The starting design was a 112-residue nanobody, set against a largely helical surface of LYR motif-containing protein 2 from Bdelloidea. The structures and binding effects described here all came from computation, and none from measurement.

Starting nanobody: EVQLVESGGGLVQAGGSLRLSCVASGISSIKYWMAWYRQPPGNERDWVATIISKGTAYADSVKGRFTVSRDNAKNTLYLQMNSLEPEDTATYYCWDFRHRIWGQGTLVTVSS

Target: MNQLSLKHFIVRSQVVALYRDIMRTLLKIDDQDYRKEMREWARTEFNRCRKLTDLGEIRTQVALGRRHLNELKLTMQMAS

Backbone model:
């Protein structure tokens, strides 16, 4: 059994889950131009993360992405 | 190309106020998703505040004392800092999530 392949599969699943959560959050943005810009950003970040091969770097990007998503969600909750 | 330039930092006594500015070239970045971060001496960058098209949020340590705002006509992001404490001493950076760029930073020193 290739332990490195299993670890990469688990971490890549976390990248997919993060991207799904980001896209779901961005759909709540009412301004169509703003929503489109943010979705294009998210797609670019997802594709960049999918190309990473270093396990530590992928874990770092997932953690940072989760922090940024939480900050965004909080900001959207406080919106007037 | 997008460039961010922070200004307004300086030396201030505890209890004082400062207003930081972040001027962006490449106009569209200010409208969307911007943030202020700070880096205390010898420490990592910490989140301070975020602004989106119709919303703001703050780190717990600065709520009620700091206010983020923007002027889209001047392409400028602001951070009003009131009731400053020595723990607020840091280099303050603005961040553009869309283009993934930082400014050069502006140093704020709060003395006792």
């Amino acid at each position: 059994m290739n332990q490195l392949s299993l670890k990469h599969f688990i971490v890549r699943s976390q990248v997919v889950a993060l991207y799904r959560d980001i896209m779901r959050t961005l759909l709540k943005i009412d301004d169509q131009d703003y929503r489109k810009e943010m979705r294009e950003w998210a797609r670019t970040e997802f594709n960049r993360c999918r190309k990473l091969t270093d396990l530590g770097e992928i874990r770092t990007q997932v953690a940072l992405g989760r922090r940024h998503l939480n900050e965004l969600k909080l900001t959207m909750q406080m919106a007037s | 190309e997008v460039q961010l330039v922070e200004s307004g930092g300086g030396l201030v006594q505890a209890g004082g106020s400062l207003r930081l500015s972040c001027v962006a070239s490449g106009i569209s970045s200010i409208k969307y998703w911007m943030a202020w971060y700070r880096q205390p001496p010898g420490n990592e960058r910490d989140w301070v505040a975020t602004i989106i098209s119709k919303g703001t949020a703050y780190a717990d340590s600065v709520k009620g004392r700091f206010t983020v705002s923007r002027d889209n006509a001047k392409n400028t992001l602001y951070l009003q800092m009131n009731s400053l404490e020595p723990e607020d001493t840091a280099t303050y950076y603005c961040w553009d999530f869309r283009h993934r760029i930082w400014g050069q930073g502006t140093l704020v020193t709060v003395s006792s």

Residues are numbered sequentially along each chain, not by an antibody scheme. In CDR1, Tyr32 lay against the target's Tyr34 and Glu37, and Trp33 against its Met38, Trp41 and Leu72. CDR2 covered target Tyr34 and the helix from Leu72 to Met76, while framework residues Tyr37 and Trp47 met target Glu71. In CDR3, Phe97 rested on target His68, and Arg98 and Arg100 formed salt bridges with target Glu37 and Glu45, respectively. Each variant was made from, and compared with, the best design so far, called the template.

In comparison to the starting design, the binder carrying Phe97 to Tyr in CDR3 showed a large predicted gain in affinity. Tyrosine kept the packing on target His68 and added a hydrogen bond to target Glu71, although the position lost its backbone hydrogen bond to target Trp41. A hydroxyl able to reach the carboxylate was the likely benefit. This variant became the template.

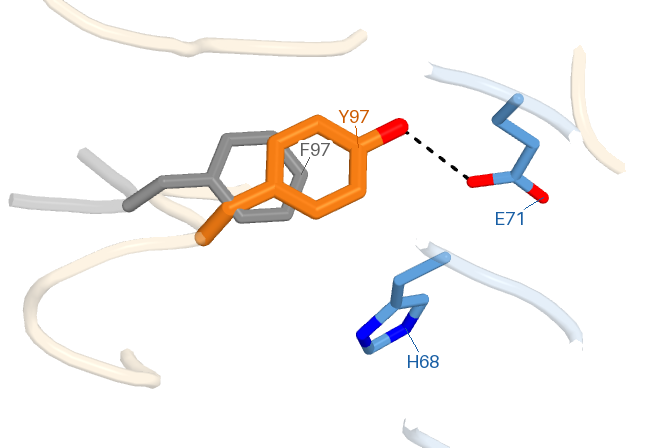
Phe97 to Tyr beside target His68 and Glu71, with the old side chain in gray, the new one in orange and target residues in blue. Here and below, any dashes link polar atoms that lie close in one sampled model; the description keeps to bonds found in a majority of the models.

Following Ala57 to Gly in CDR2, the modelled complex was more stable. Alanine had packed on target Leu74 and Thr75, whereas glycine only grazed Thr75. Reduced contact does not explain a gain, though the smaller, more flexible residue may have let the binder settle more comfortably. The change was carried forward.

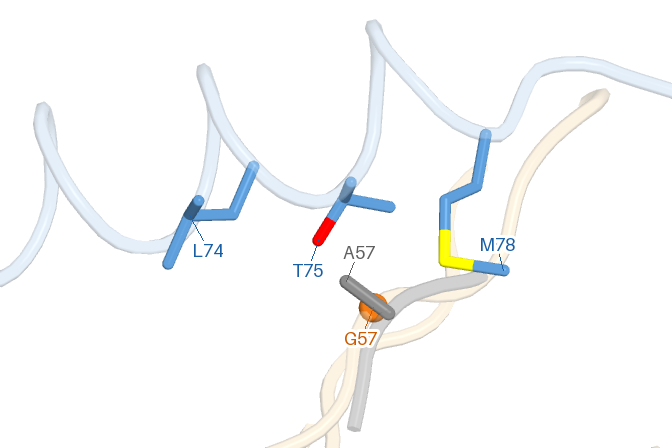
Ala57 to Gly with target Leu74, Thr75 and Met78.

In the variant combining Ile51 to Thr in CDR2 with Arg98 to Tyr in CDR3, predicted binding was much weaker than in the template. Tyrosine preserved the arginine's packing and backbone hydrogen bond with target Trp41 but gave up the salt bridge to target Glu37. Position 51 made little contact either way, yet its neighbours Thr50 and Ile52 lost their packing on target Thr75. Either change could have contributed, and neither was kept.

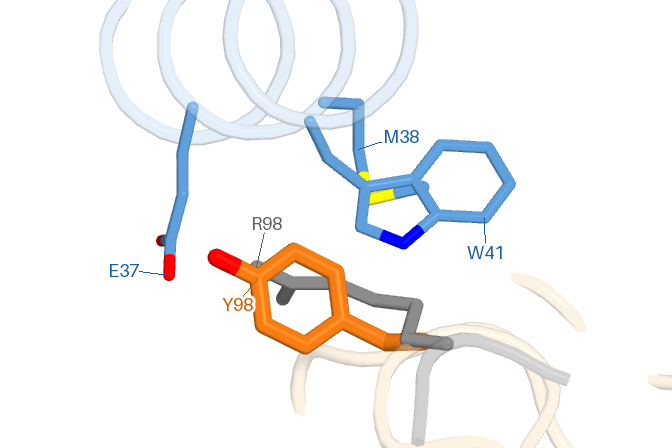
Arg98 to Tyr with target Glu37, Met38 and Trp41.

The computed affinity of the variant with Thr50 to His and Gly55 to Tyr, both in CDR2, came out far behind the template's. Histidine exchanged packing on target Thr75 for a hydrogen bond and reached target Glu71, while tyrosine filled a barely engaged position, touching target Asp31, Tyr34 and Ala79. However, the binder's Tyr37 lost its hydrogen bond to Glu71, and its Trp33 and Trp47 came away from target Leu72 and Leu74. The added bulk may have shifted the binder on the helix, and the pair was dropped.

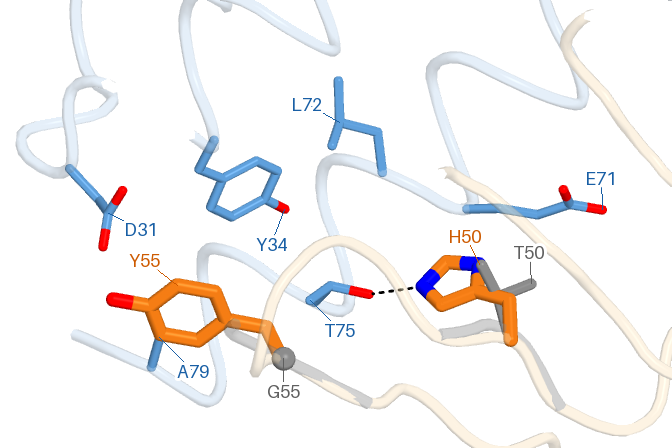
Gly55 to Tyr and Thr50 to His, with the old binder laid onto the new pose, near target Asp31, Tyr34, Glu71, Leu72, Thr75 and Ala79.

Ser53 to Lys with Thr56 to Ser, again in CDR2, was flagged by the prediction as probably binding more tightly than the template. Lysine retained the serine's packing on target Tyr34 and extended to Asp31, in a target loop, forming a salt bridge. Position 56 remained at the fringe, near target Thr75 and Met78, and the binder's Ile52 regained contact with target Met76. The charge pair was a plausible cause, although the changes were not separated. Both entered the template.

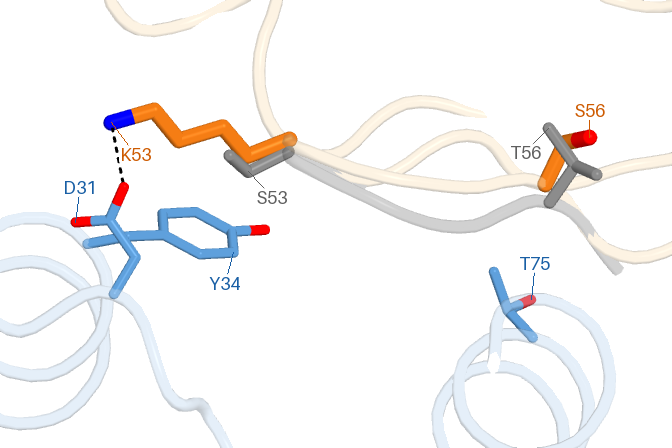
Ser53 to Lys and Thr56 to Ser with target Asp31, Tyr34 and Thr75.

Together, Gly57 to Ile and Tyr97 to Leu rendered the binder far less potent at binding in the model. No reliable placement emerged, so new contacts could not be read. Leucine lacks the hydroxyl that had reached target Glu71, and isoleucine might have crowded target Thr75, but both explanations were conjecture. The template stood.

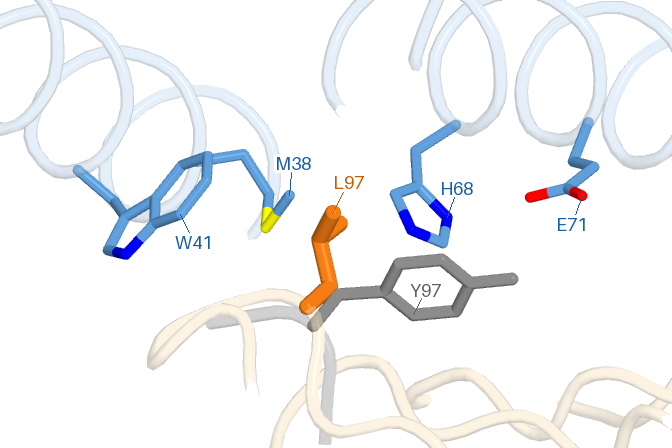
Tyr97 to Leu with target Met38, Trp41, His68 and Glu71.

Compared with the template, the binder carrying Tyr97 to Leu alone showed a large predicted loss of affinity. Leucine left target His68 and Glu71 to pack on target Met38 and Trp41, and the binder's Arg98 lost its backbone hydrogen bond to Trp41. Hydrophobic contact apparently could not replace the tyrosine's ring and hydroxyl, and the change was rejected.

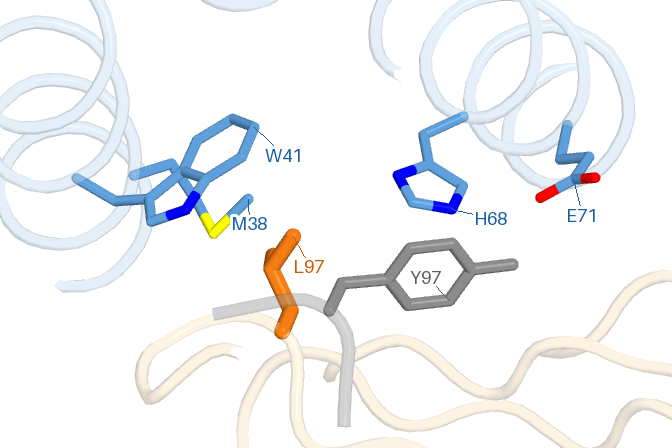
Tyr97 to Leu with target Met38, Trp41, His68 and Glu71.

After the reversions Lys53 to Ser and Tyr97 to Phe, the complex was computed to be less stable. Serine still packed on target Tyr34, now with a backbone hydrogen bond, and phenylalanine still lay on target His68. The salt bridge to target Asp31 and the hydrogen bond from position 97 to target Glu71 were both gone, however, and either loss might have mattered. Lysine and tyrosine were retained.

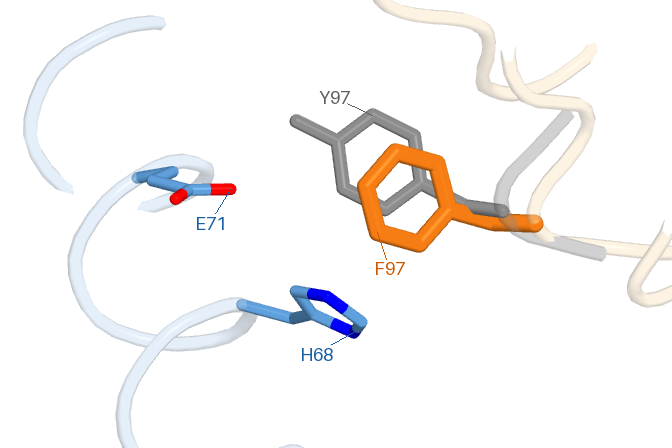
Tyr97 to Phe with target His68 and Glu71.

In the Tyr97 to Gln variant, the predicted association was weaker than in the template. Glutamine packed on target Trp41 and His68 and hydrogen-bonded to the histidine, but not to target Glu71. The binder's Ile52 also slipped from target Tyr34 and Met76 onto Leu72. Polarity alone seemed insufficient without the reach of tyrosine, which stayed.

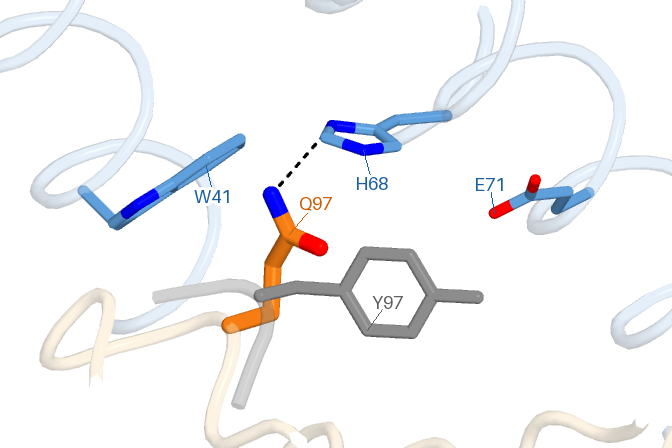
Tyr97 to Gln with target Trp41, His68 and Glu71.

The predicted affinity of the Gly55 to Leu variant, set against the template, fell far short. Glycine had only brushed target Thr75 and Ala79, and leucine packed on the latter. In exchange, the binder's Thr50 and Ile52 lost target Thr75 and Met76, respectively, and its Tyr32 lost a backbone hydrogen bond to target Tyr34. One peripheral contact seemed to have unsettled more central ones, and glycine was kept.

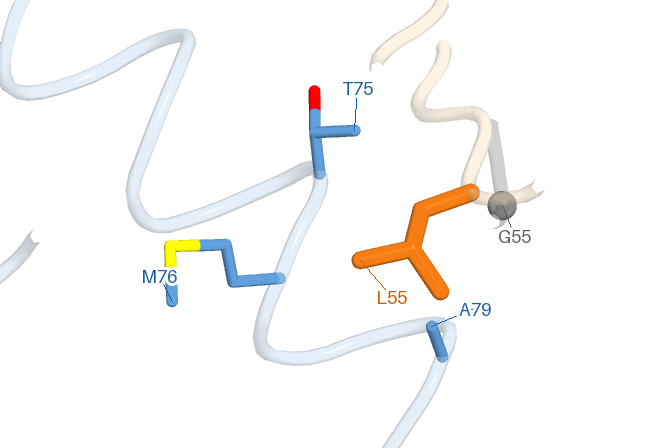
Gly55 to Leu with target Thr75, Met76 and Ala79.

For Tyr97 to Trp, the computation flagged binding as probably much looser than the template's. The larger ring packed on target Trp41 as well as His68, and its backbone hydrogen-bonded to Trp41. It missed target Glu71, however, and the binder's Arg98 no longer packed on Trp41. Extra aromatic surface appeared to be a poor substitute for the hydroxyl, so the change was discarded.

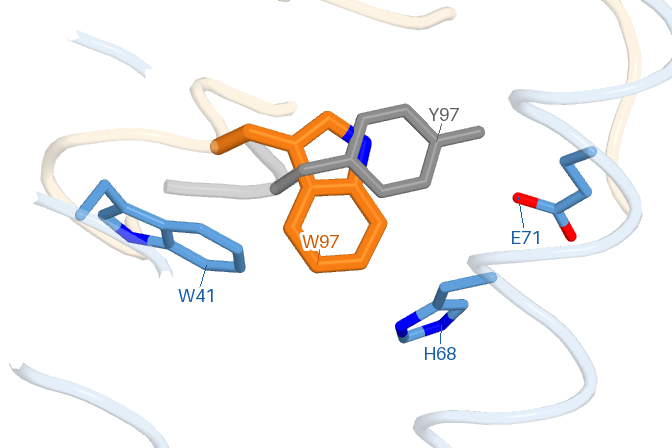
Tyr97 to Trp with target Trp41, His68 and Glu71.

Lys53 to Tyr with Gly55 to Thr made the nanobody a much less potent binder in the prediction. Tyrosine added packing on target Ile29 but replaced the salt bridge to target Asp31 with a hydrogen bond. Threonine pressed on target Thr75, Met78 and Ala79, while the binder's Ile52 left Thr75 and its Trp33 left target Met38. The lost charge and the lost glycine were both possible causes, and neither change was adopted.

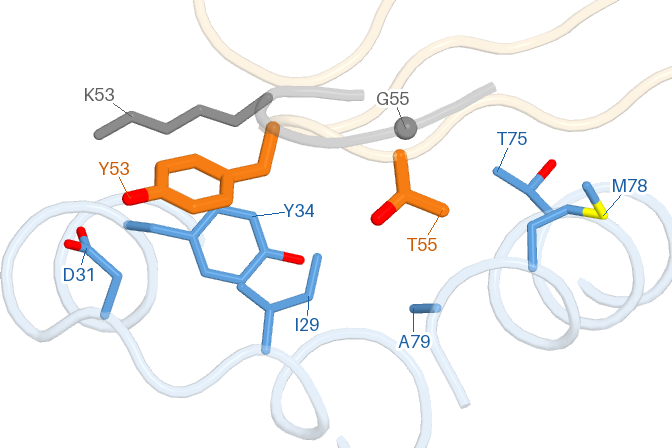
Lys53 to Tyr and Gly55 to Thr with target Ile29, Asp31, Tyr34, Thr75, Met78 and Ala79.

Relative to the template, the binder carrying Thr50 to His and Lys53 to Tyr showed a steep drop in computed affinity. The changes enlarged the residue against target Thr75 and removed the charge facing target Asp31. The model could not place this variant with any certainty, so contacts offered no explanation. It was set aside.

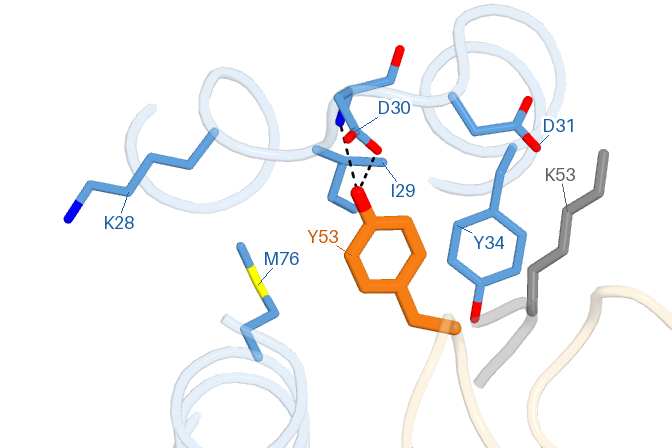
Lys53 to Tyr with target Lys28, Ile29, Asp30, Asp31, Tyr34 and Met76.

Following Gly55 to Ser, the modelled complex was far less stable. Serine packed on target Ala79, and the binder's Ile52 lost target Met76, differences too modest to account for the result. Since small and large replacements had fared alike, the loop may have needed a backbone conformation that favors glycine. The template was unchanged.

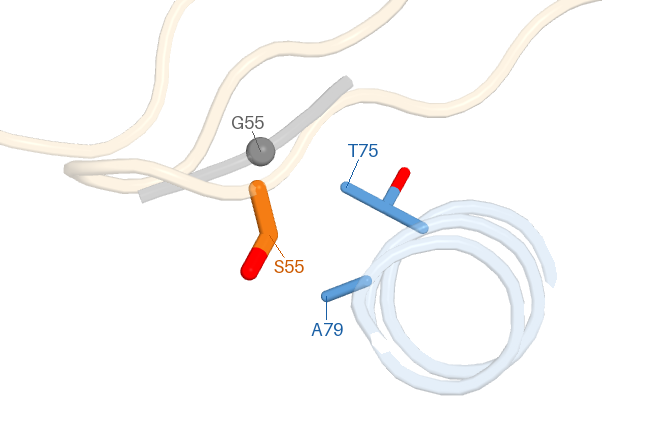
Gly55 to Ser with target Thr75 and Ala79.

With Arg98 to Tyr on its own, binding was predicted to be weaker than in the template. Both interactions with target Trp41 survived, leaving the salt bridge to target Glu37 as the only lost contact. This pointed to the value of the positive charge, and arginine was retained.

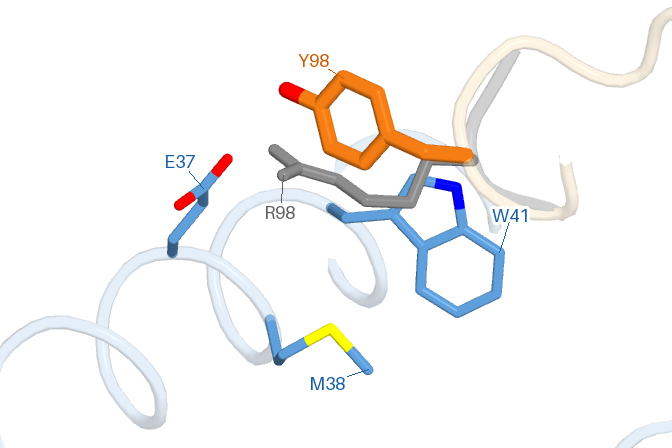
Arg98 to Tyr with target Glu37, Met38 and Trp41.

The computed affinity of the Tyr58 to Phe variant, in CDR2, came out about even with the template's. Either ring only skimmed target Met78, which suggested that this hydroxyl did little at the interface. The change was not carried forward.

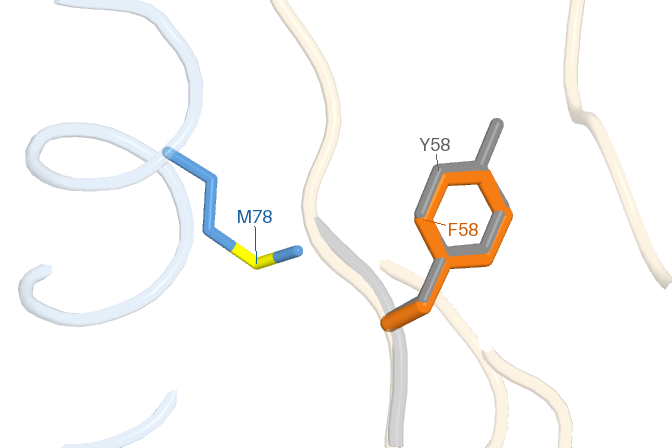
Tyr58 to Phe with target Met78.

The best design overall therefore carried Ser53 to Lys, Thr56 to Ser, Ala57 to Gly and Phe97 to Tyr. Its interface was modelled with confidence, and it was predicted to bind far better than the starting design.

Final nanobody: EVQLVESGGGLVQAGGSLRLSCVASGISSIKYWMAWYRQPPGNERDWVATIIKKGSGYADSVKGRFTVSRDNAKNTLYLQMNSLEPEDTATYYCWDYRHRIWGQGTLVTVSS

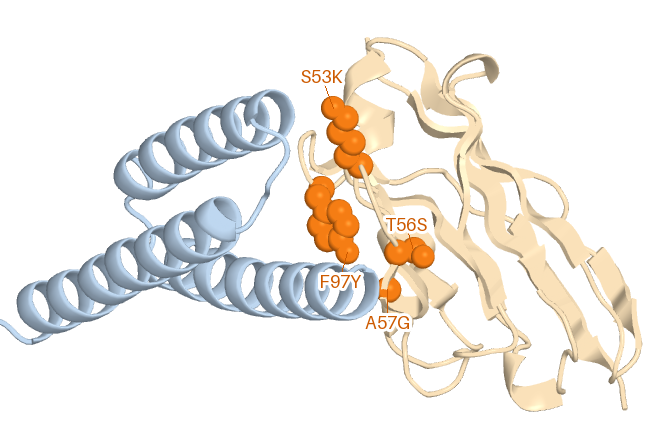
The whole final complex, with the target in pale blue, the binder in pale orange and the side chains that differ from the start as orange spheres.

For this target, the predictions favored a hydrophobic centre bordered by well-placed polar groups. The centre comprised the binder's Tyr32, Trp33, Trp47 and Ile52, which were never varied, packed around target Tyr34, Met38, Trp41 and the helix bearing Thr75. Binder position 97 called for tyrosine, with its ring on target His68 and its hydroxyl at target Glu71, which the binder's Tyr37 also engaged. Positive side chains suited the target's acidic residues: Arg98 at Glu37, probably Lys53 at Asp31, and the untested Arg100 at Glu45, despite nearby target Arg48. In CDR2, the predictions favored glycine at 55 and 57 and tolerated either tyrosine or phenylalanine at 58, while histidine at 50 appeared only in poorly performing pairs. They argued against adding any of the tested side chains at 55, or trading the hydrogen bond at 97 or the salt bridge at 98 for other packing.